# Editing a minibinder against ribosomal protein mL53

The target is the large ribosomal subunit protein mL53 from Digenea, possibly a single domain of it.

Target sequence: MSFQKSWRLPRSIKYFRSPLAVDDSRISKAILKQLNFKPVIKMSFRFNPLLQKTESIRQFCSIISDPKWRTSNTNLIIKINVLSDNSPPEIEVSYDNGRILILKTENLSLRETIEIIITHTGTIMAE

The site combines a strand available for backbone pairing, neighboring helices and a loop near the N-terminus. The binder has 65 residues and presents a strand, a long loop and two helices.

Starting binder: QFNFFIKFPYKFPIFEGMSREELREYYREFRRELRELERERKYPEDEFWILFLKSVIRYLEKLLQ

Predicted structure:
């Protein structure tokens, strides 16, 4: 088989439990206040917590689980699909105009992930 | 907590094909981590990790029967 490795199984999850950058989480929460959820119908998060490069999507899930971030749209559907295969992490944002944003978060920080959603949501709202 | 849904897997193909010795190593380590999490729920996401680890451990127990 190929010498290339696509993932490895961790022996411990303590590394994933404690965020590496607490200040980055605070900054990401501050910019999340700029995100208008009004045009968003659903956000779907898909990832395998045992894989590397899932920190940003896991942090996002943790933050968004608090309903205070969704007060502008109480009908917003949040789905978290915890995977057990080798699929890379992915966020799908479904808008009320039928458009769908798909983010591959493997190489994105939490801040970058939120900023991309803010930008695309703004584009949707300007149409 | 309406309109918020989490789905956990019931099988973990990543472990299939591993030796029983490797499976036992993972089982022991995950059980240790679960006990630590249950003893100290420090962060809100710890409930997620507890549920996830229980799912993984349950599957490993099936493989080790």
């Amino acid at each position: 088989m190929s010498f290339q490795k696509s993932w490895r199984l961790p022996r411990s999850i303590k590394y994933f439990r404690s965020p590496l950058a607490v200040d980055d989480s605070r900054i990401s929460k501050a910019i999340l206040k700029q995100l208008n959820f009004k045009p968003v119908i659903k956000m779907s998060f898909r990832f395998n917590p045992l894989l590397q490069k899932t920190e940003s999507i896991r942090q996002f899930c943790s933050i968004i689980s608090d309903p205070k971030w969704r007060t502008s749209n109480t009908n917003l559907i949040i789905k978290i699909n915890v995977l057990s295969d080798n699929s890379p992490p992915e966020i799908e944002v479904s808008y009320d105009n039928g458009r769908i944003l798909i983010l591959k978060t493997e190489n994105l920080s939490l801040r970058e992930t939120i900023e991309i959603i803010i930008t695309h949501t703004g584009t949707i709202m300007a149409e | 907590q309406f309109n918020f849904f989490i789905k956990f897997p019931y099988k973990f193909p990543i472990f299939e094909g591993m030796s029983r010795e490797e499976l036992r190593e993972y089982y022991r380590e995950f059980r240790r981590e679960l006990r630590e999490l249950e003893r100290e729920r420090k962060y809100p996401e710890d409930e997620f990790w507890i549920l996830f680890l229980k799912s993984v451990i349950r599957y490993l127990e099936k493989l080790l029967q």

All structures and binding effects described here are computed predictions, not experimental findings. Each round modifies the baseline, the best design so far.

## Round 1: I6M

Ile6, on the binder's strand, rests against target Ile80. With I6M, predicted affinity falls sharply. The binder docks differently, and Met6 finds no lasting partner. A β-branched isoleucine probably supports the strand better than flexible methionine does.

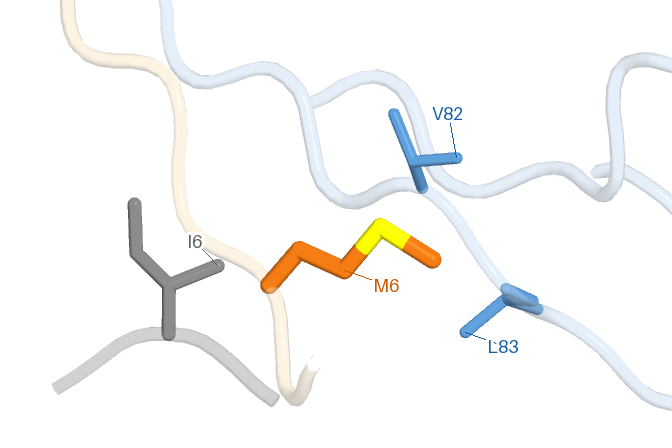
I6M near target Val82 and Leu83, with the old binder laid onto the new pose (old side chain gray, new orange, target blue). Dashes in these pictures mark polar contacts in a single prediction; only those that persist from model to model count as bonds in the text.

## Round 2: P9H

Binder Pro9 follows the strand and touches target Val82 and Ser84. The effect of P9H is a large drop in predicted binding. No reliable pose emerges, perhaps because the loop needs proline's rigidity.

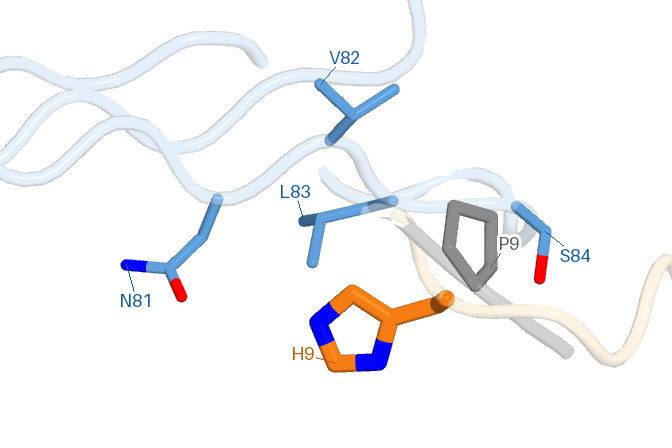
P9H beside target Asn81, Val82, Leu83 and Ser84.

## Round 3: I14K and E29K

Binder loop residue Ile14 contacts target Trp7 and Leu9, while Glu29, in the binder's first helix, meets target Arg11. Given I14K and E29K, expected binding is greatly diminished. The binder cannot be placed with confidence. Charge in a nonpolar patch or repulsion from target Arg11 could be responsible.

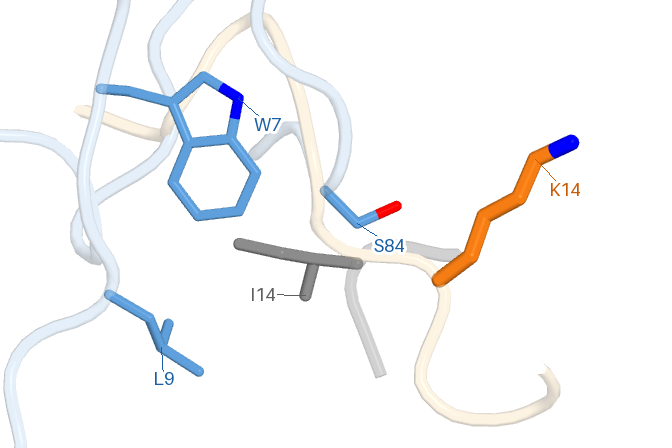
I14K laid onto the earlier pose, with target Trp7, Leu9 and Ser84.

## Round 4: F15Y and F30I

In the binder, loop residue Phe15 lies against target Leu9, and first-helix Phe30 grazes target Pro10, Arg11, Ile13 and Leu50. After F15Y and F30I, predicted affinity is much worse. Docking becomes uncertain; the added hydroxyl or the lost ring may disturb hydrophobic packing.

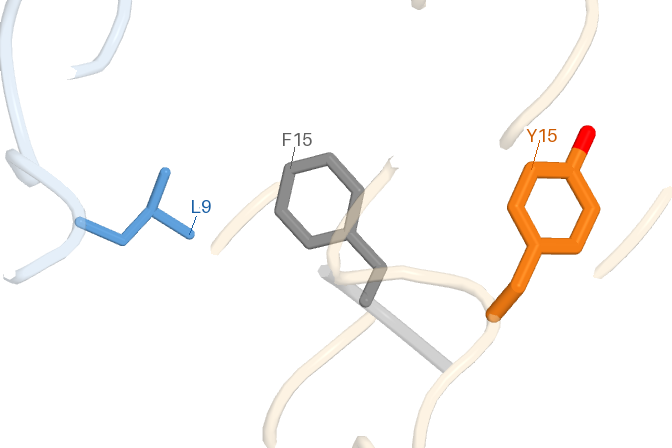
F15Y laid onto the earlier pose, with target Leu9.

## Round 5: K11E

Binder loop residue Lys11 hydrogen-bonds through its backbone to target Ser84. For predicted binding, K11E is highly detrimental. Glu11 only brushes that serine, and although binder Ile14 gains target Leu50, the first helix loses contacts with target Leu9, Arg11 and Ile13. The local contacts do not explain so large an effect.

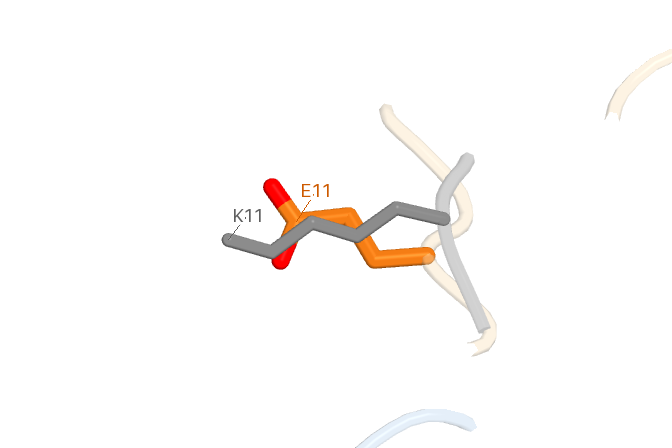
K11E, with the old binder laid onto the new pose and no target residue near enough to draw.

## Round 6: F12I and E33A

Binder loop residue Phe12 touches target Ser84, and first-helix Glu33 hydrogen-bonds to target Ser12 and the Ile13 backbone. When F12I and E33A modify the binder, its computed affinity falls. Both new residues make only glancing contact. Alanine cannot supply glutamate's hydrogen bonds, but either edit could be at fault.

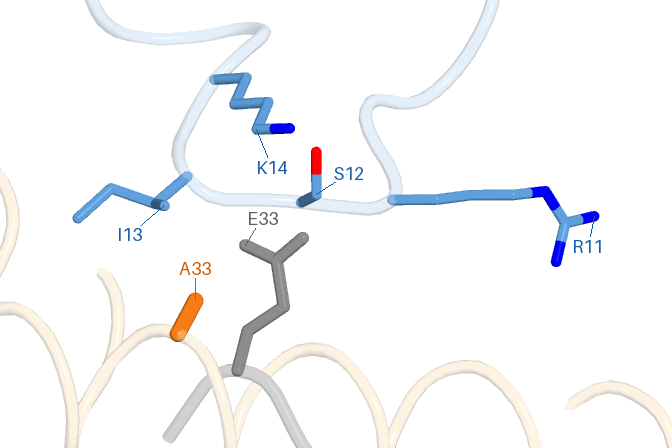
E33A beside target Arg11, Ser12, Ile13 and Lys14.

## Round 7: F12I and F48L

Binder Phe12 adjoins target Ser84, while second-helix Phe48 nestles among target Phe47, Pro49 and Val82. Together, F12I and F48L reduce modelled binding. Ile12 scarcely reaches the serine, and Leu48 meets target Cys61 instead of the former partners. The smaller side chains may fill these spaces poorly.

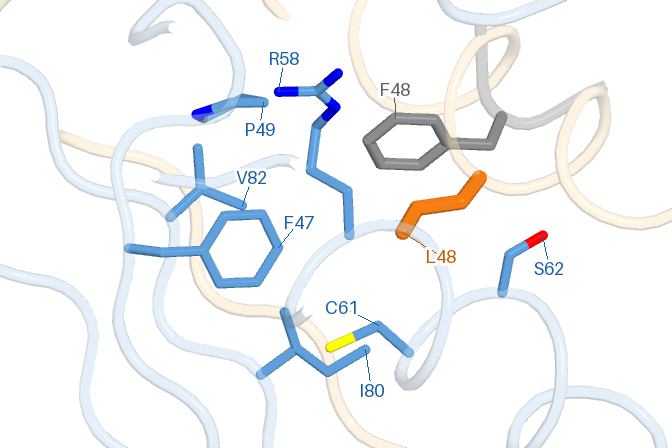
F48L among target residues including Phe47, Pro49, Cys61 and Val82.

## Round 8: E45N and F52S

On the binder's second helix, Glu45 hydrogen-bonds to target Ser62, and Phe52 covers target Pro49, Leu50 and Val82. Given E45N and F52S, weaker binding is expected. The pose shifts, Asn45 makes only faint contact, Ser52 keeps just target Pro49, and binder Asp46 loses its salt bridge to target Arg17. Uncovering the hydrophobic patch plausibly contributes.

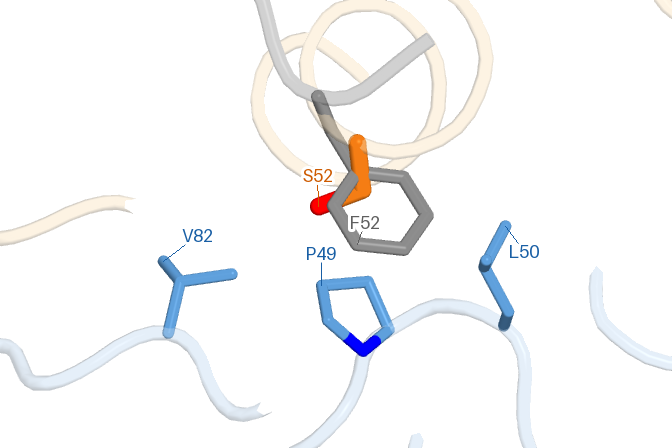
F52S facing target Pro49, Leu50 and Val82.

## Round 9: F12I

Binder Phe12, beside target Ser84, now changes alone. With F12I, predicted affinity worsens. Ile12 skims the serine, and binder Glu33 stops packing against target Ile13. The ring may help shape the loop. Because this edit is costly by itself, rounds 6 and 7 do not establish that E33A or F48L is harmful.

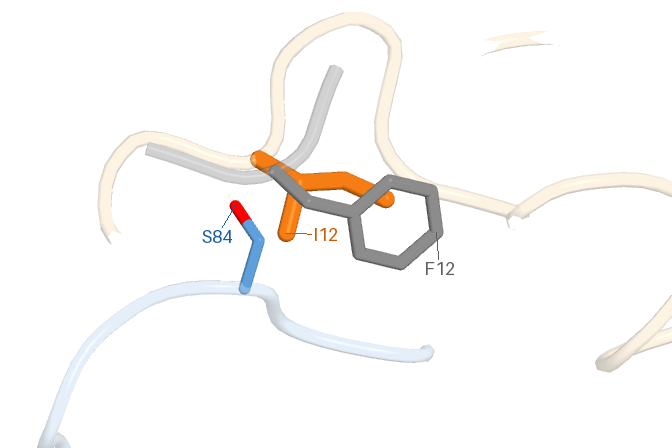
F12I next to target Ser84.

## Round 10: E45S

Binder Glu45, near the start of the second helix, hydrogen-bonds to target Ser62. For predicted binding, E45S is beneficial, and it enters the baseline.

Ser45 packs against the same serine. Binder Ile14, Phe30 and Tyr43 gain contacts with target Phe3, Leu50 and Ala21 respectively, while binder Tyr26 and Glu33 lose some of theirs. A shorter side chain may let the helix settle more comfortably, outweighing the lost hydrogen bond.

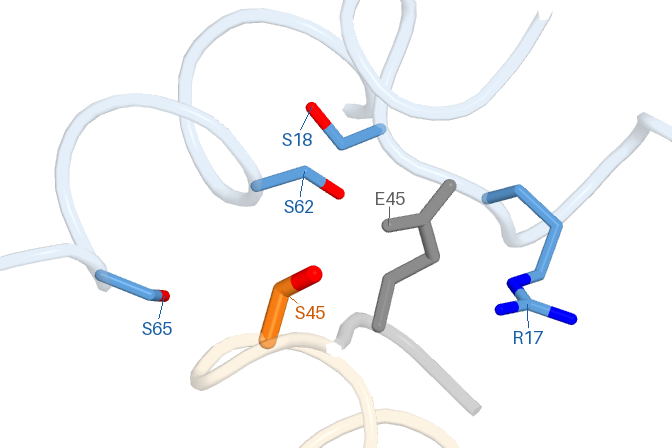
E45S with target Arg17, Ser18, Ser62 and Ser65.

## Round 11: F12L and E40L

In the new baseline, binder Phe12 touches target Leu50, and first-helix Glu40 forms a salt bridge with target Arg17. With F12L and E40L, predicted affinity falls. Leu12 grazes target Ser84, and Leu40 has no stable contact. Losing either the ring or the charge pair could explain the decline.

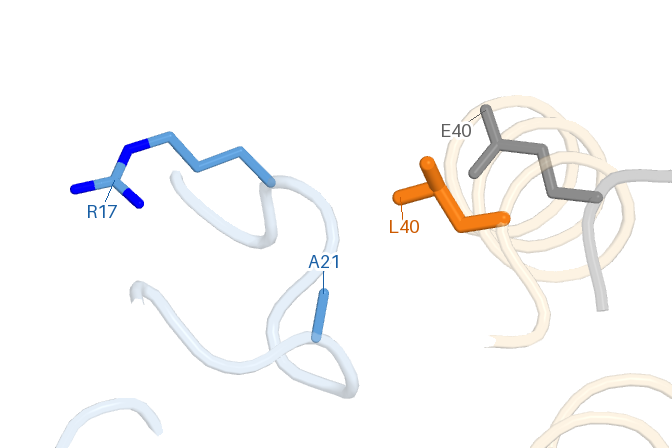
E40L near target Arg17 and Ala21.

## Round 12: P13M and W49E

Binder loop residue Pro13 meets target Ser84. On the second helix, Trp49 contacts target Phe16, Phe47, Pro49 and Arg58, and hydrogen-bonds to target Ser62 and the Phe16 backbone. The modelled effect of P13M and W49E is a steep loss of binding. No dependable pose remains. Glutamate is probably a poor substitute for the broad indole ring, though a looser loop may also matter.

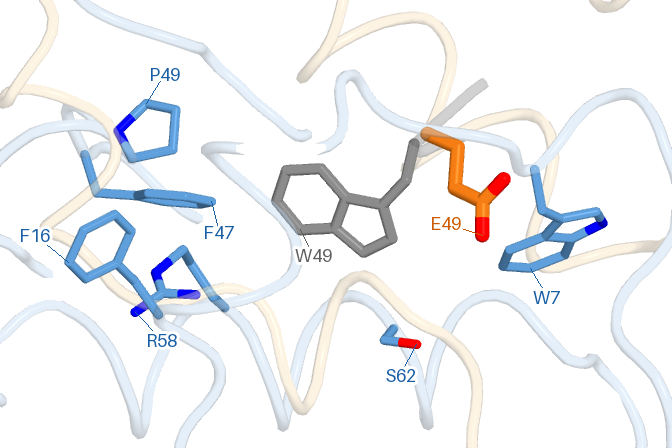
W49E among target residues including Phe16, Phe47, Pro49 and Arg58.

## Round 13: E33Q

Binder Glu33 now only brushes target Ile13 and Phe16. Given E33Q, expected binding is essentially unaltered, and the edit is not kept. Gln33 packs against target Ser12, Ile13 and Phe16, so the charge appears dispensable and the closer contact brings no evident reward.

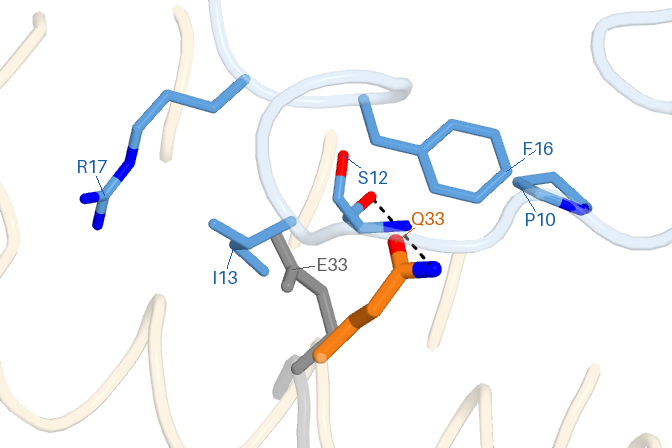
E33Q beside target Ser12, Ile13 and Phe16.

## Round 14: I14E and F48L

Binder Ile14 sits against target Phe3, Trp7 and Leu50, and binder Phe48 against target Ile80 and Val82. After I14E and F48L, predicted affinity is far lower. Glu14 retains only the tryptophan, and Leu48 hardly reaches target Ile80. With round 3, this suggests that position 14 tolerates neither charge, although neither is tested alone.

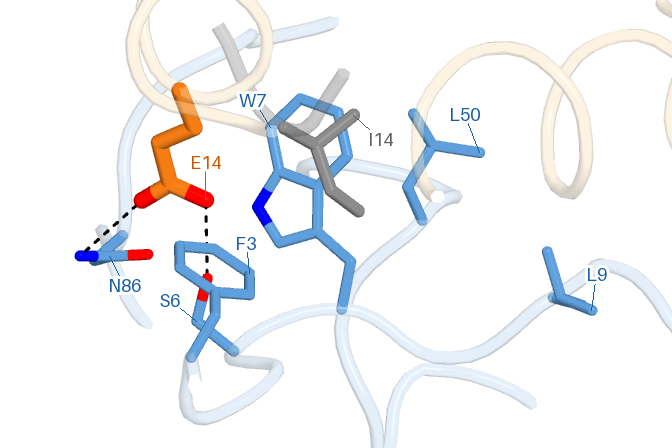
I14E near target Phe3, Trp7, Leu9 and Leu50.

## Round 15: F4T and F8V

Binder strand residue Phe4 contacts target Ser65, Ile78 and Ile80; Phe8, just beyond the strand, touches target Val82. For predicted binding, F4T and F8V are beneficial, and both join the baseline. Thr4 keeps target Ile78, while Val8 makes marginal contact with target Val82. Reduced contact does not explain the gain. Both new residues are β-branched and may favor an extended backbone, but their contributions cannot be separated.

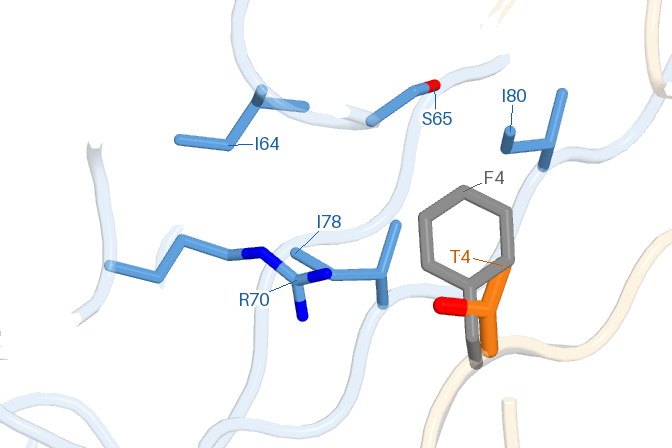
F4T near target Ser65, Ile78 and Ile80.

## Round 16: P9E and P13R

Binder Pro9 rests on target Val82 and Ser84, and binder Pro13 on that same serine. With P9E and P13R, computed affinity falls sharply. The strand pairing slips by two residues: Glu9 now makes backbone hydrogen bonds with target Ile80 and Val82, and binder Lys7 with target Ile78. Proline lacks a backbone NH, so Pro9 may end the strand and fix its alignment, which also fits round 2.

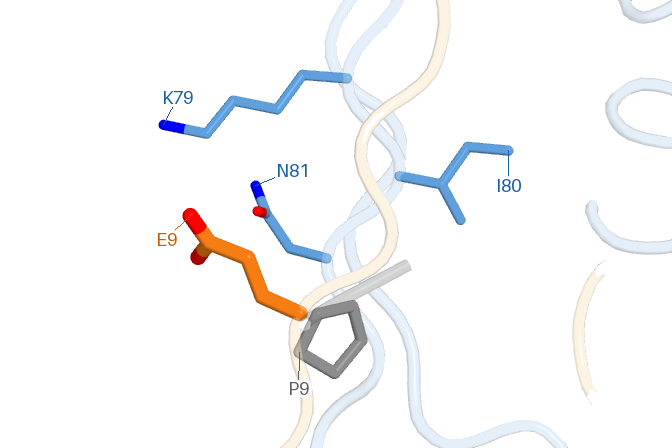
P9E with target Lys79, Ile80 and Asn81, the old binder laid onto the new pose.

## Round 17: F5H and L53G

Binder Phe5 pairs its backbone with target Ile78 and Ile80 and lays its ring over target Ile77 and Lys79. Second-helix Leu53 touches target Phe16. F5H and L53G leave predicted binding comparable to the baseline and are not kept. Gly53 loses contact, but His5 preserves the backbone bonds and still touches target Lys79, suggesting that pairing matters more here than ring identity.

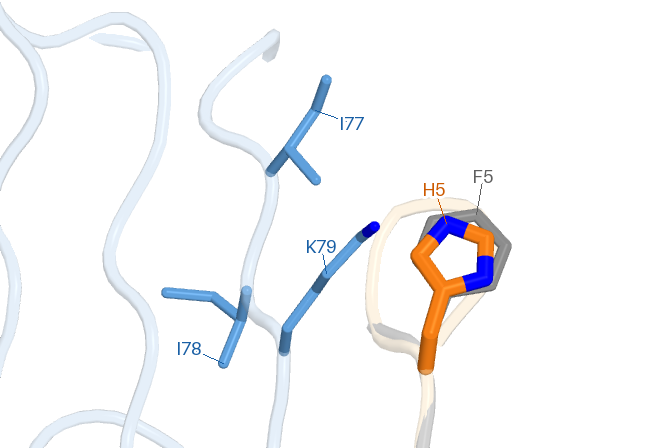
F5H alongside target Ile77, Ile78 and Lys79.

## The resulting design: F4T, F8V and E45S

The best design is that of round 15. It is predicted to bind far better than the start, with a confidently modelled interface.

Final binder: QFNTFIKVPYKFPIFEGMSREELREYYREFRRELRELERERKYPSDEFWILFLKSVIRYLEKLLQ

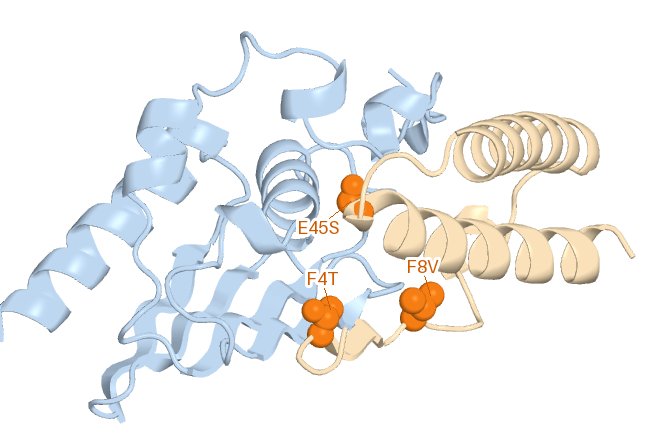
The final complex, with the target pale blue, the binder pale orange and the side chains changed by F4T, F8V and E45S as orange spheres.

## What this target wants from a binder

The predictions favor a strand in which binder Asn3, Phe5 and Lys7 pair with the backbone of target Ile78, Ile80 and Val82. They prefer isoleucine at binder position 6 and proline at 9, with threonine and valine jointly outperforming phenylalanines at 4 and 8.

In the binder's loop, they favor an aromatic Phe12 and, less certainly, nonpolar Ile14 and Phe15. On the second helix, a small Ser45 suits target Ser62. Binder Phe48, Trp49 and Phe52 cover the hydrophobic surface around target Phe16, Pro49 and Val82, though they are tested only in paired edits. Acidic binder Glu40 and Asp46 complement target Arg17.

The predictions argue against replacing the loop prolines, reversing the charge of binder Lys11, putting charges into hydrophobic contacts or shrinking the second helix's aromatic side chains.